The target is a VapC family toxin of a type II toxin-antitoxin system from Campylobacterota.

Target sequence: MQNNIFVDTNIVIDMCDNSRALHENSFSCITNYLEKDNCEIFINSDTLANVFYVLSNRSTLNEVEVLDKMMFVNDIFTLVSIESEDVVMALELCADGSTPHKDYEDAMQYVCSKKVDTDLIVTNDKGFVSLDIEIIGTK

Starting nanobody, numbered sequentially along the chain: EVQLVESGGGLVQAGGSLGLSCSASGLTRPLLIMGWYRQAPGKQREFVARITTERHIKYADTVKGRFTISRDNAKNTVYLQMNSLKPEDTAVYYCSSILDPDNRYWGQGTLVTVSS

Predicted starting complex, target first:
Amino acid sequence: MQNNIFVDTNIVIDMCDNSRALHENSFSCITNYLEKDNCEIFINSDTLANVFYVLSNRSTLNEVEVLDKMMFVNDIFTLVSIESEDVVMALELCADGSTPHKDYEDAMQYVCSKKVDTDLIVTNDKGFVSLDIEIIGTK
Amino acid sequence: EVQLVESGGGLVQAGGSLGLSCSASGLTRPLLIMGWYRQAPGKQREFVARITTERHIKYADTVKGRFTISRDNAKNTVYLQMNSLKPEDTAVYYCSSILDPDNRYWGQGTLVTVSS
């Protein structure tokens, strides 16, 4: 039996950036799941672009260091591919005034988490919307 | 002072098998990820396999079904069993390990030559 964990981009950035307040919390949380039998840990494939963007804006990291951290992310997570129909679903969630989904990136992560039958979403964003998948933080 | 030392390289005929090992020393805490990369002459270094636990293993598509990675945490050692070797597997094989996102380490490499 496999437990599927989906990780919010901000948690991945926490893990990669030791200047962030929740760096150690998020690193420990995710590495504890990596050591459990039967856990698969997913991120969106576009999370790496966000990691590159955020880390490249740090004055203390050079290009090689940023790319090495991106390799780390690619090594420990399973990437969820984003298809055109996933984009359509995320956009429809955001455009539908009857749903609480307002942030495209969060909606996309929710859509992709459903795609891989996620049991648990890890995020510290209190605004992250899920009606049916359990959310935990890393504090 | 973390040091990775590979061993087990050599010459083998196509279709044959070879086992590599890599031992880590100088550790202050357990390595999160251990793995293997390879570099053929004139080519970029490429991923071969990695292991975080015996259940979190990833292989490059080109080696799936032929190569097996395993890990002995008591000895801080990672192994790569290579079966059904092909001439295109000829490369210098590098051990890689990750303590955390800021600390990745590389061995000096061991040459594997697969003759036809």

All structures and binding effects described here were computed, and none has been tested experimentally.

The first candidate carried L31F/E54R/H56N/I98V. In the starting binder, L31 and E54 had no steady contacts, H56 hydrogen-bonded to the backbone of target L34 and C39, and I98 lay against target F72. Relative to the start, the set was predicted to favor complex formation, and it became the reference. N56 kept the histidine's bonds and added the backbone of target K36, while R54 rested against target E35 and made a backbone hydrogen bond with it. V98 still met target F72, and F31 found no steady partner. Elsewhere, binder R50 gained a bond to the target backbone at I76, as did K58 at N74 and F77. Richer hydrogen bonding along CDR2 probably helped, though no single substitution could be credited.

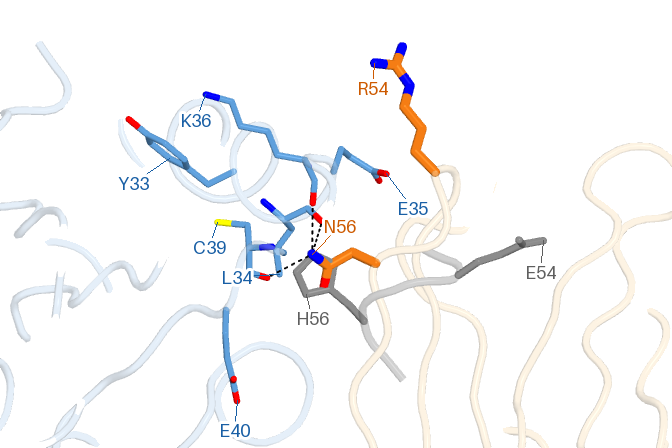
H56N and E54R beside target L34, E35, K36 and C39, with old side chains gray, new ones orange and target residues blue. Dashes in these pictures mark polar contacts in a single prediction; some don't hold up in repeat predictions, and the text doesn't count them.

T53D changed a CDR2 threonine that only grazed target E35. The model showed a loss in affinity relative to the reference. It gave no reliable placement for the variant, so the contacts offered no explanation, although a carboxylate near a glutamate could have been repelled.

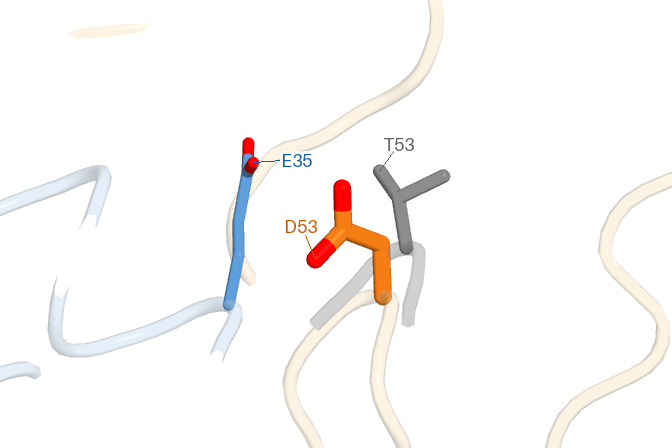
T53D next to target E35.

In L32D/T52S/K58L/D100P, the binder's L32 had packed against target T31 and F72, and T52 against L34 while bonding to E35. K58 had held the target backbone, and D100 had brushed target F27 and F72. The predicted grip was far looser than before. The binding mode was uncertain; a charge in the leucine's largely nonpolar site and the loss of the lysine's bonds were both plausible causes.

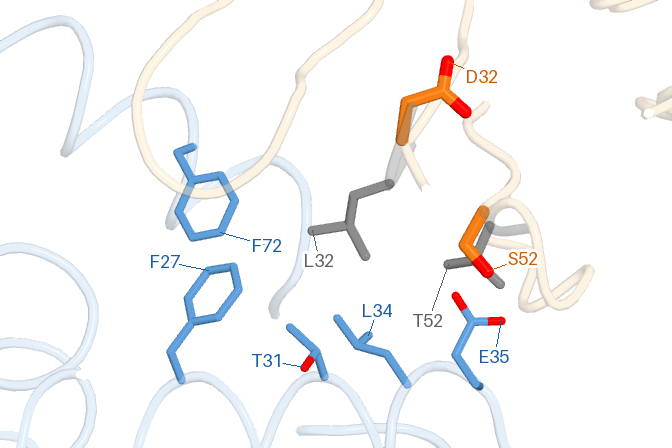
T52S and L32D, overlaid on the reference pose, with target T31, L34, E35 and F72.

P101N replaced the CDR3 proline that sat against target F27 and F72. It was computed to be a strongly affinity-reducing change, and no dependable complex emerged. Proline offers aromatic rings a compact nonpolar surface and also restrains its own loop, and asparagine presumably did neither job well.

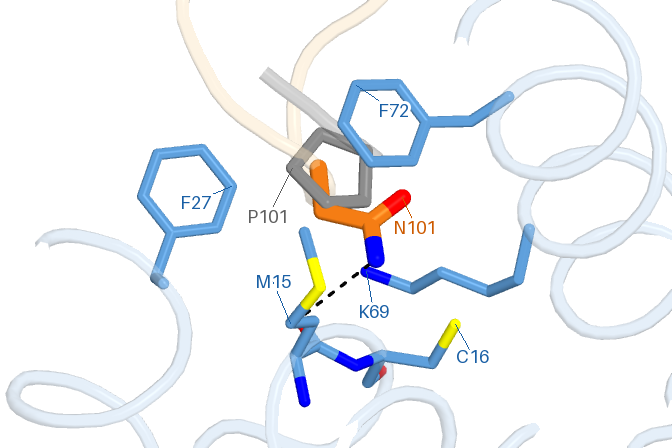
P101N among target M15, F27 and F72.

Next came I33V/R54L/N56L/R104N. Binder I33 had touched target I76, R54 and N56 had bonded to the target stretch from L34 to C39, and R104 had lain on target M71 while forming a salt bridge with D75. This binder was predicted to engage far less tightly than the reference. Its contacts could not be assigned, but leucine cannot reproduce the side-chain hydrogen bonds of N56, nor asparagine the salt bridge, and either loss may have mattered.

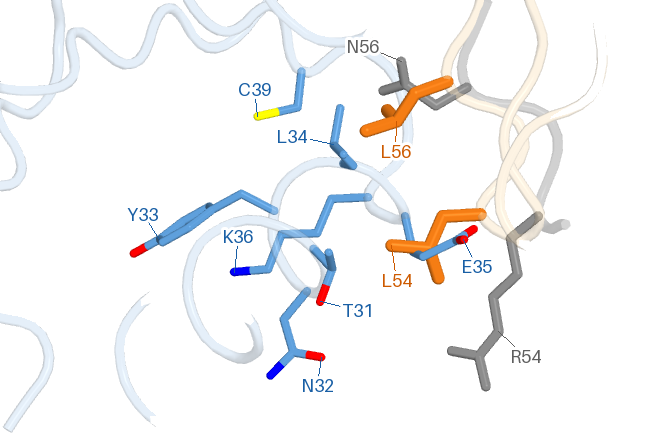
R54L and N56L, superposed on the reference pose, near target L34, E35, K36 and C39.

T53W put a large aromatic ring where the binder's threonine had lightly touched target E35. It was expected to weaken binding, and the pose was unresolved. Since aspartate had also lost ground, I suspected that the small, branched threonine suited the CDR2 turn itself.

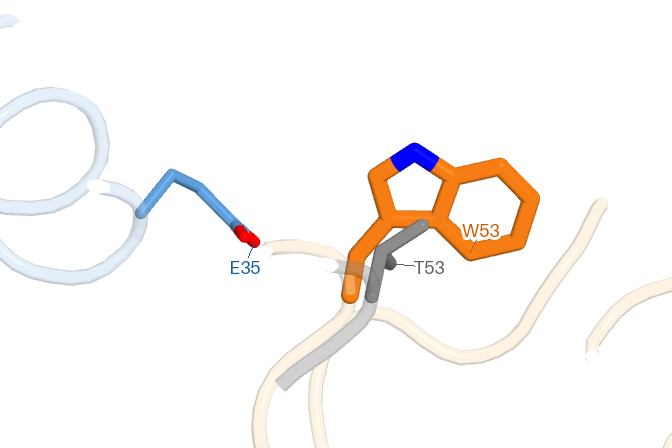
T53W on the reference pose, beside target E35.

R50D/K58P/D100W/D102V altered the binder's R50 and K58, which bonded to the target backbone from N74 to F77, along with D100 near target F27 and D102, the salt-bridge partner of target K69. In the model, the combination strongly disfavored complex formation. No convincing arrangement was found. Removing hydrogen-bond donors and a charge pair together was probably costly, and proline may also have distorted the strand.

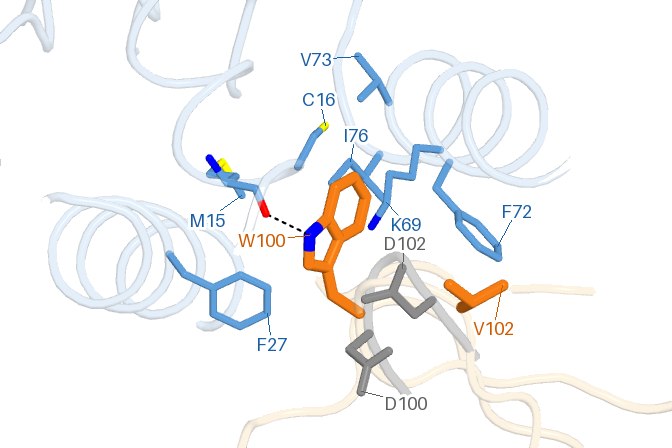
D100W and D102V with target F27, K69 and F72.

I33K/T53Y/R54Y/P101D changed the binder residues facing target I76 (I33), E35 (T53 and R54), and F27 and F72 (P101). The calculation showed a large loss in affinity, without a trustworthy geometry. Charges at positions that had made nonpolar contacts were a likely burden, though their effect could not be separated from that of the tyrosines.

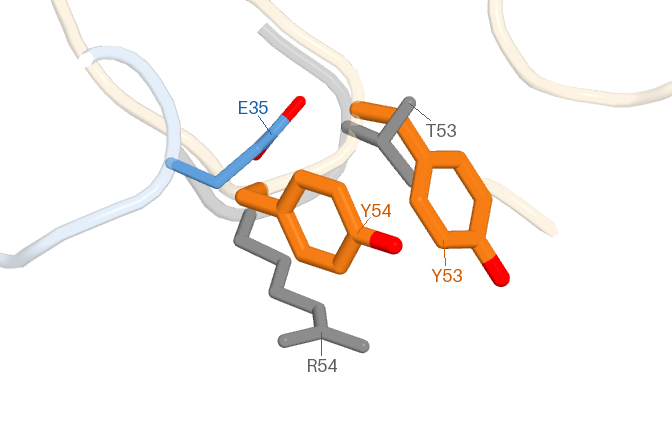
R54Y and T53Y, laid onto the reference pose, near target E35.

P101R exchanged the binder's proline on target F27 and F72 for a long, charged side chain. The modeled grip was much looser than the reference's, and the arginine's partners remained unclear. As with asparagine, the simplest reading was that the loop missed the proline's packing and rigidity.

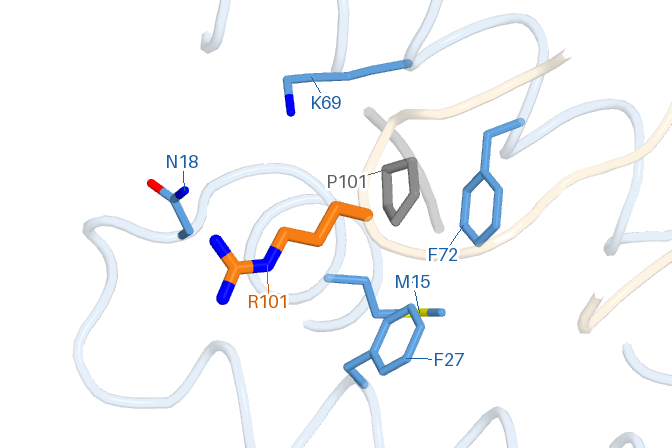
P101R on the reference pose, among target M15, F27, K69 and F72.

R104M acted alone on the CDR3 arginine that touched target M71 and paired with D75. The prediction was a sharply affinity-reducing change, with no well-defined complex. Methionine can mimic arginine's aliphatic stem but not its charged tip, which suggested that the salt bridge was the valuable part.

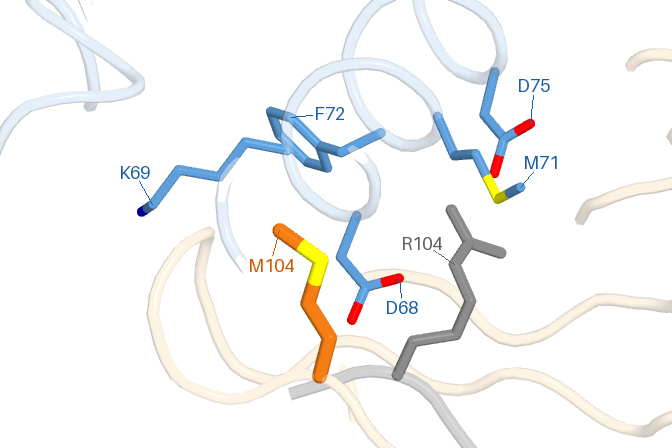
R104M beside target D68, M71 and D75.

P101K placed lysine at the binder's contact with target F27 and F72. This variant was predicted to engage less tightly than the reference. Loss of the proline ring again seemed responsible, but without a secure pose I could not say why lysine cost less than arginine or asparagine.

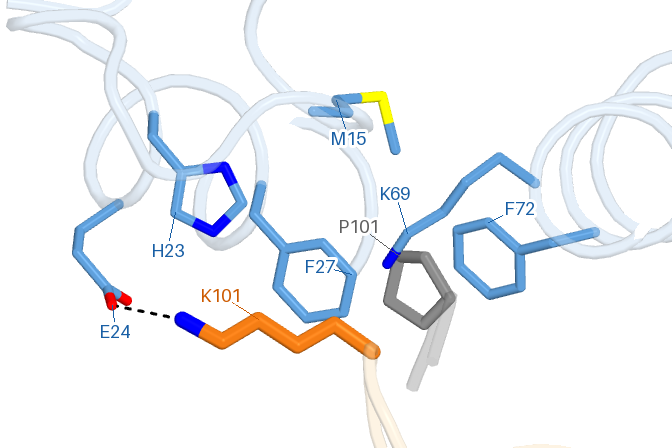
P101K with target E24, F27 and F72.

T53D/V98I/D100N/P101K combined a change near target E35 with changes to the CDR3 residues covering target F27 and F72, including a return to isoleucine at binder position 98. It was expected to weaken binding greatly, and its interface could not be read. T53D and P101K had each been unfavorable alone, so their penalties may have accumulated.

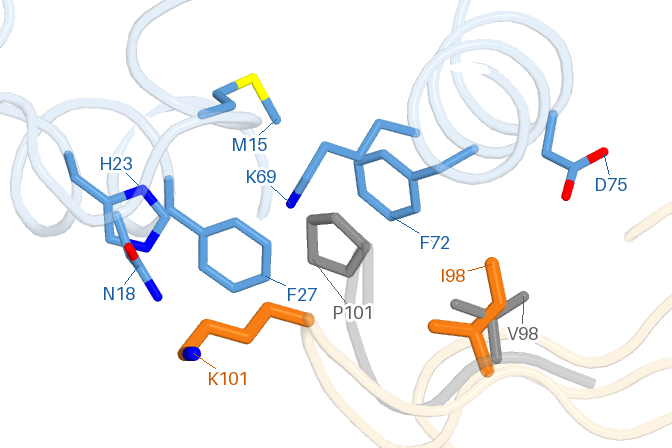
P101K and V98I, overlaid on the reference pose, near target F27, K69, F72 and D75.

L32Y enlarged the CDR1 leucine lodged against target T31 and F72. Relative to the reference, it strongly disfavored complex formation in the model. The tyrosine could not be placed with confidence; perhaps the site fitted a branched aliphatic group but had no room for a longer, rigid ring.

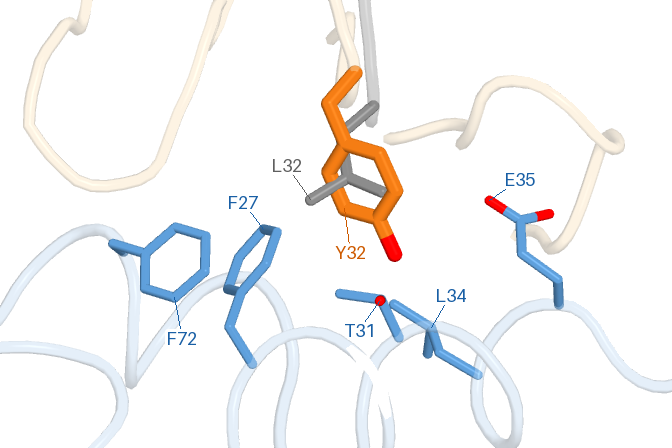
L32Y among target F27, T31, L34 and F72.

L32D/R54I/R55A/R104T replaced that same leucine and three binder arginines: R54 at target E35, R55 with no steady partner, and R104 at target M71 and D75. Computed affinity fell far below the reference's. No new contacts could be trusted, but the result agreed with the sensitivity of positions 32 and 104 to single substitutions.

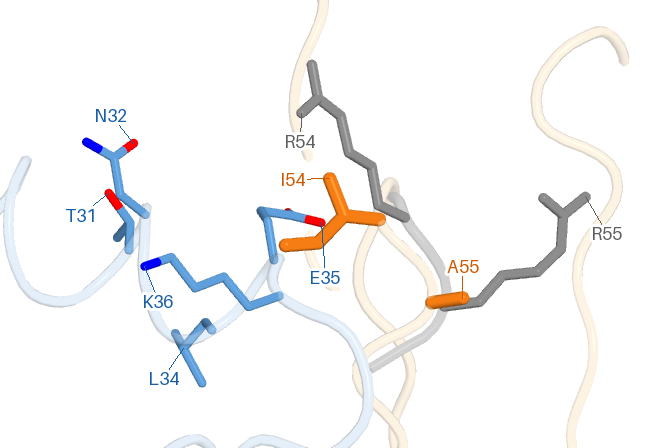
R54I and R55A, superposed on the reference pose, beside target L34, E35 and K36.

I33Y enlarged the CDR1 isoleucine that rested on target I76. The predicted grip was far tighter than before, and this candidate became the reference. The tyrosine kept the contact with target I76, extended its packing to F72 and D75, and hydrogen-bonded to D75. Binder framework residue F47 also came against that aspartate. The gain probably arose because tyrosine matched both characters of this target helix, its ring covering nonpolar surface while its hydroxyl reached a polar partner.

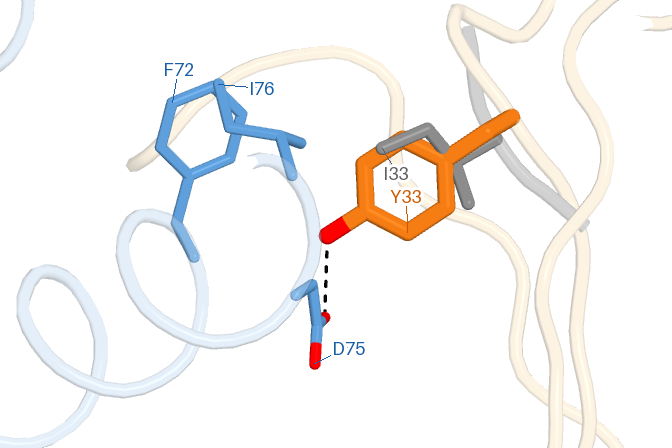
I33Y with target F72, D75 and I76.

L32M/T53G/R54K/L99K was made on that background, where binder L32 touched target T31, L34 and F72, T53 and R54 lay by target E35, and L99 had no lasting contact. It was modeled as a severely affinity-reducing change, with an uncertain docking. L32M and R54K looked conservative, but methionine lacks leucine's branched shape and glycine could have loosened CDR2; the cause was not isolated.

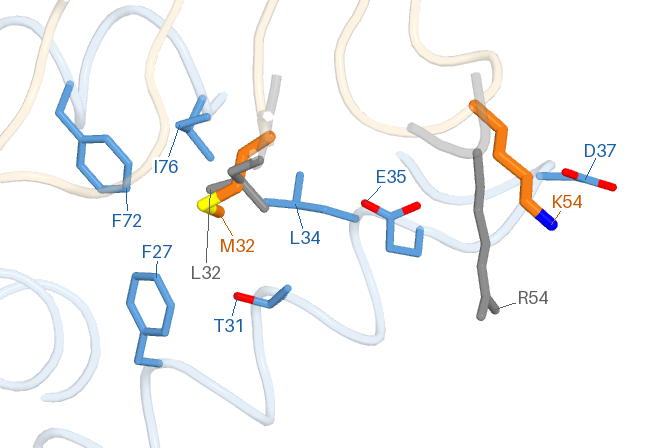
L32M and R54K near target T31, L34, E35 and F72.

L32Q/R50S/D100N/R104L changed the binder's leucine at target T31, L34 and F72, R50 at the backbone of target D75 and I76, D100 at target F27, and R104 at target M71 and D75. This binder was predicted to engage far less tightly than the reference, and its orientation was poorly determined. The tyrosine at binder position 33 apparently could not offset a polar group at 32 combined with the loss of both arginines.

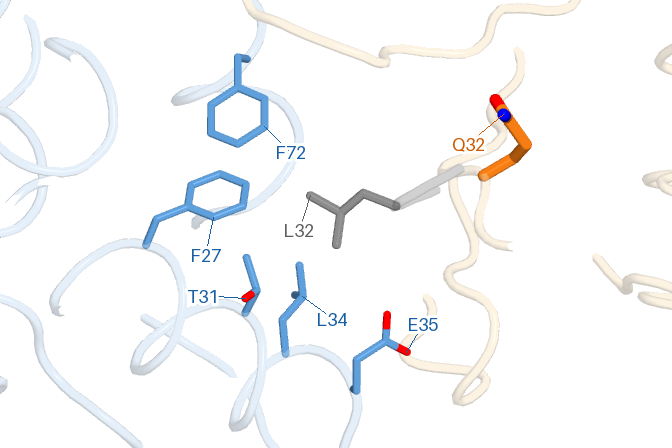
L32Q on the reference pose, among target T31, L34 and F72.

The best design overall was L31F/I33Y/E54R/H56N/I98V, which joined the first candidate's substitutions with I33Y. It was predicted to bind far better than the start, and its interface was modeled with moderate confidence.

Final sequence: EVQLVESGGGLVQAGGSLGLSCSASGLTRPFLYMGWYRQAPGKQREFVARITTRRNIKYADTVKGRFTISRDNAKNTVYLQMNSLKPEDTAVYYCSSVLDPDNRYWGQGTLVTVSS

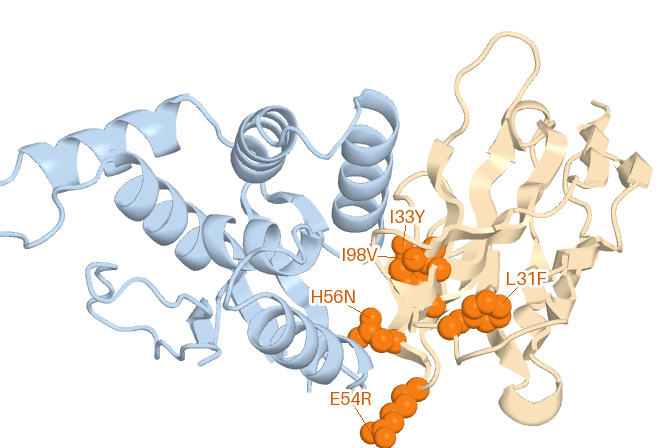
The whole final complex, with the target pale blue, the binder pale orange and side chains that differ from the start as orange spheres.

Taken together, the predictions favored a binder that covered target F27, F72 and I76 with well-fitted nonpolar groups and supplied polar partners for target D75. On the binder, that meant leucine at 32, proline at 101, arginine at 104 and tyrosine at 33, the only gain traced to a single substitution. V98 added packing on target F72, while framework Y37, F47 and W106 lined the patch formed by target M71 and D75.

The models also favored hydrogen-bonding side chains in CDR2, with R50, N56 and K58 addressing the target backbone and T52 addressing target E35 alongside R54. In CDR3, the acidic D102 paired with target K69. These positions were only changed in groups, so their individual worth was less certain. The predictions argued against polar or charged replacements for binder P101, tyrosine at 32, removing the charge at 104, and acidic or bulky residues at 53, even though the threonine there scarcely reached the target.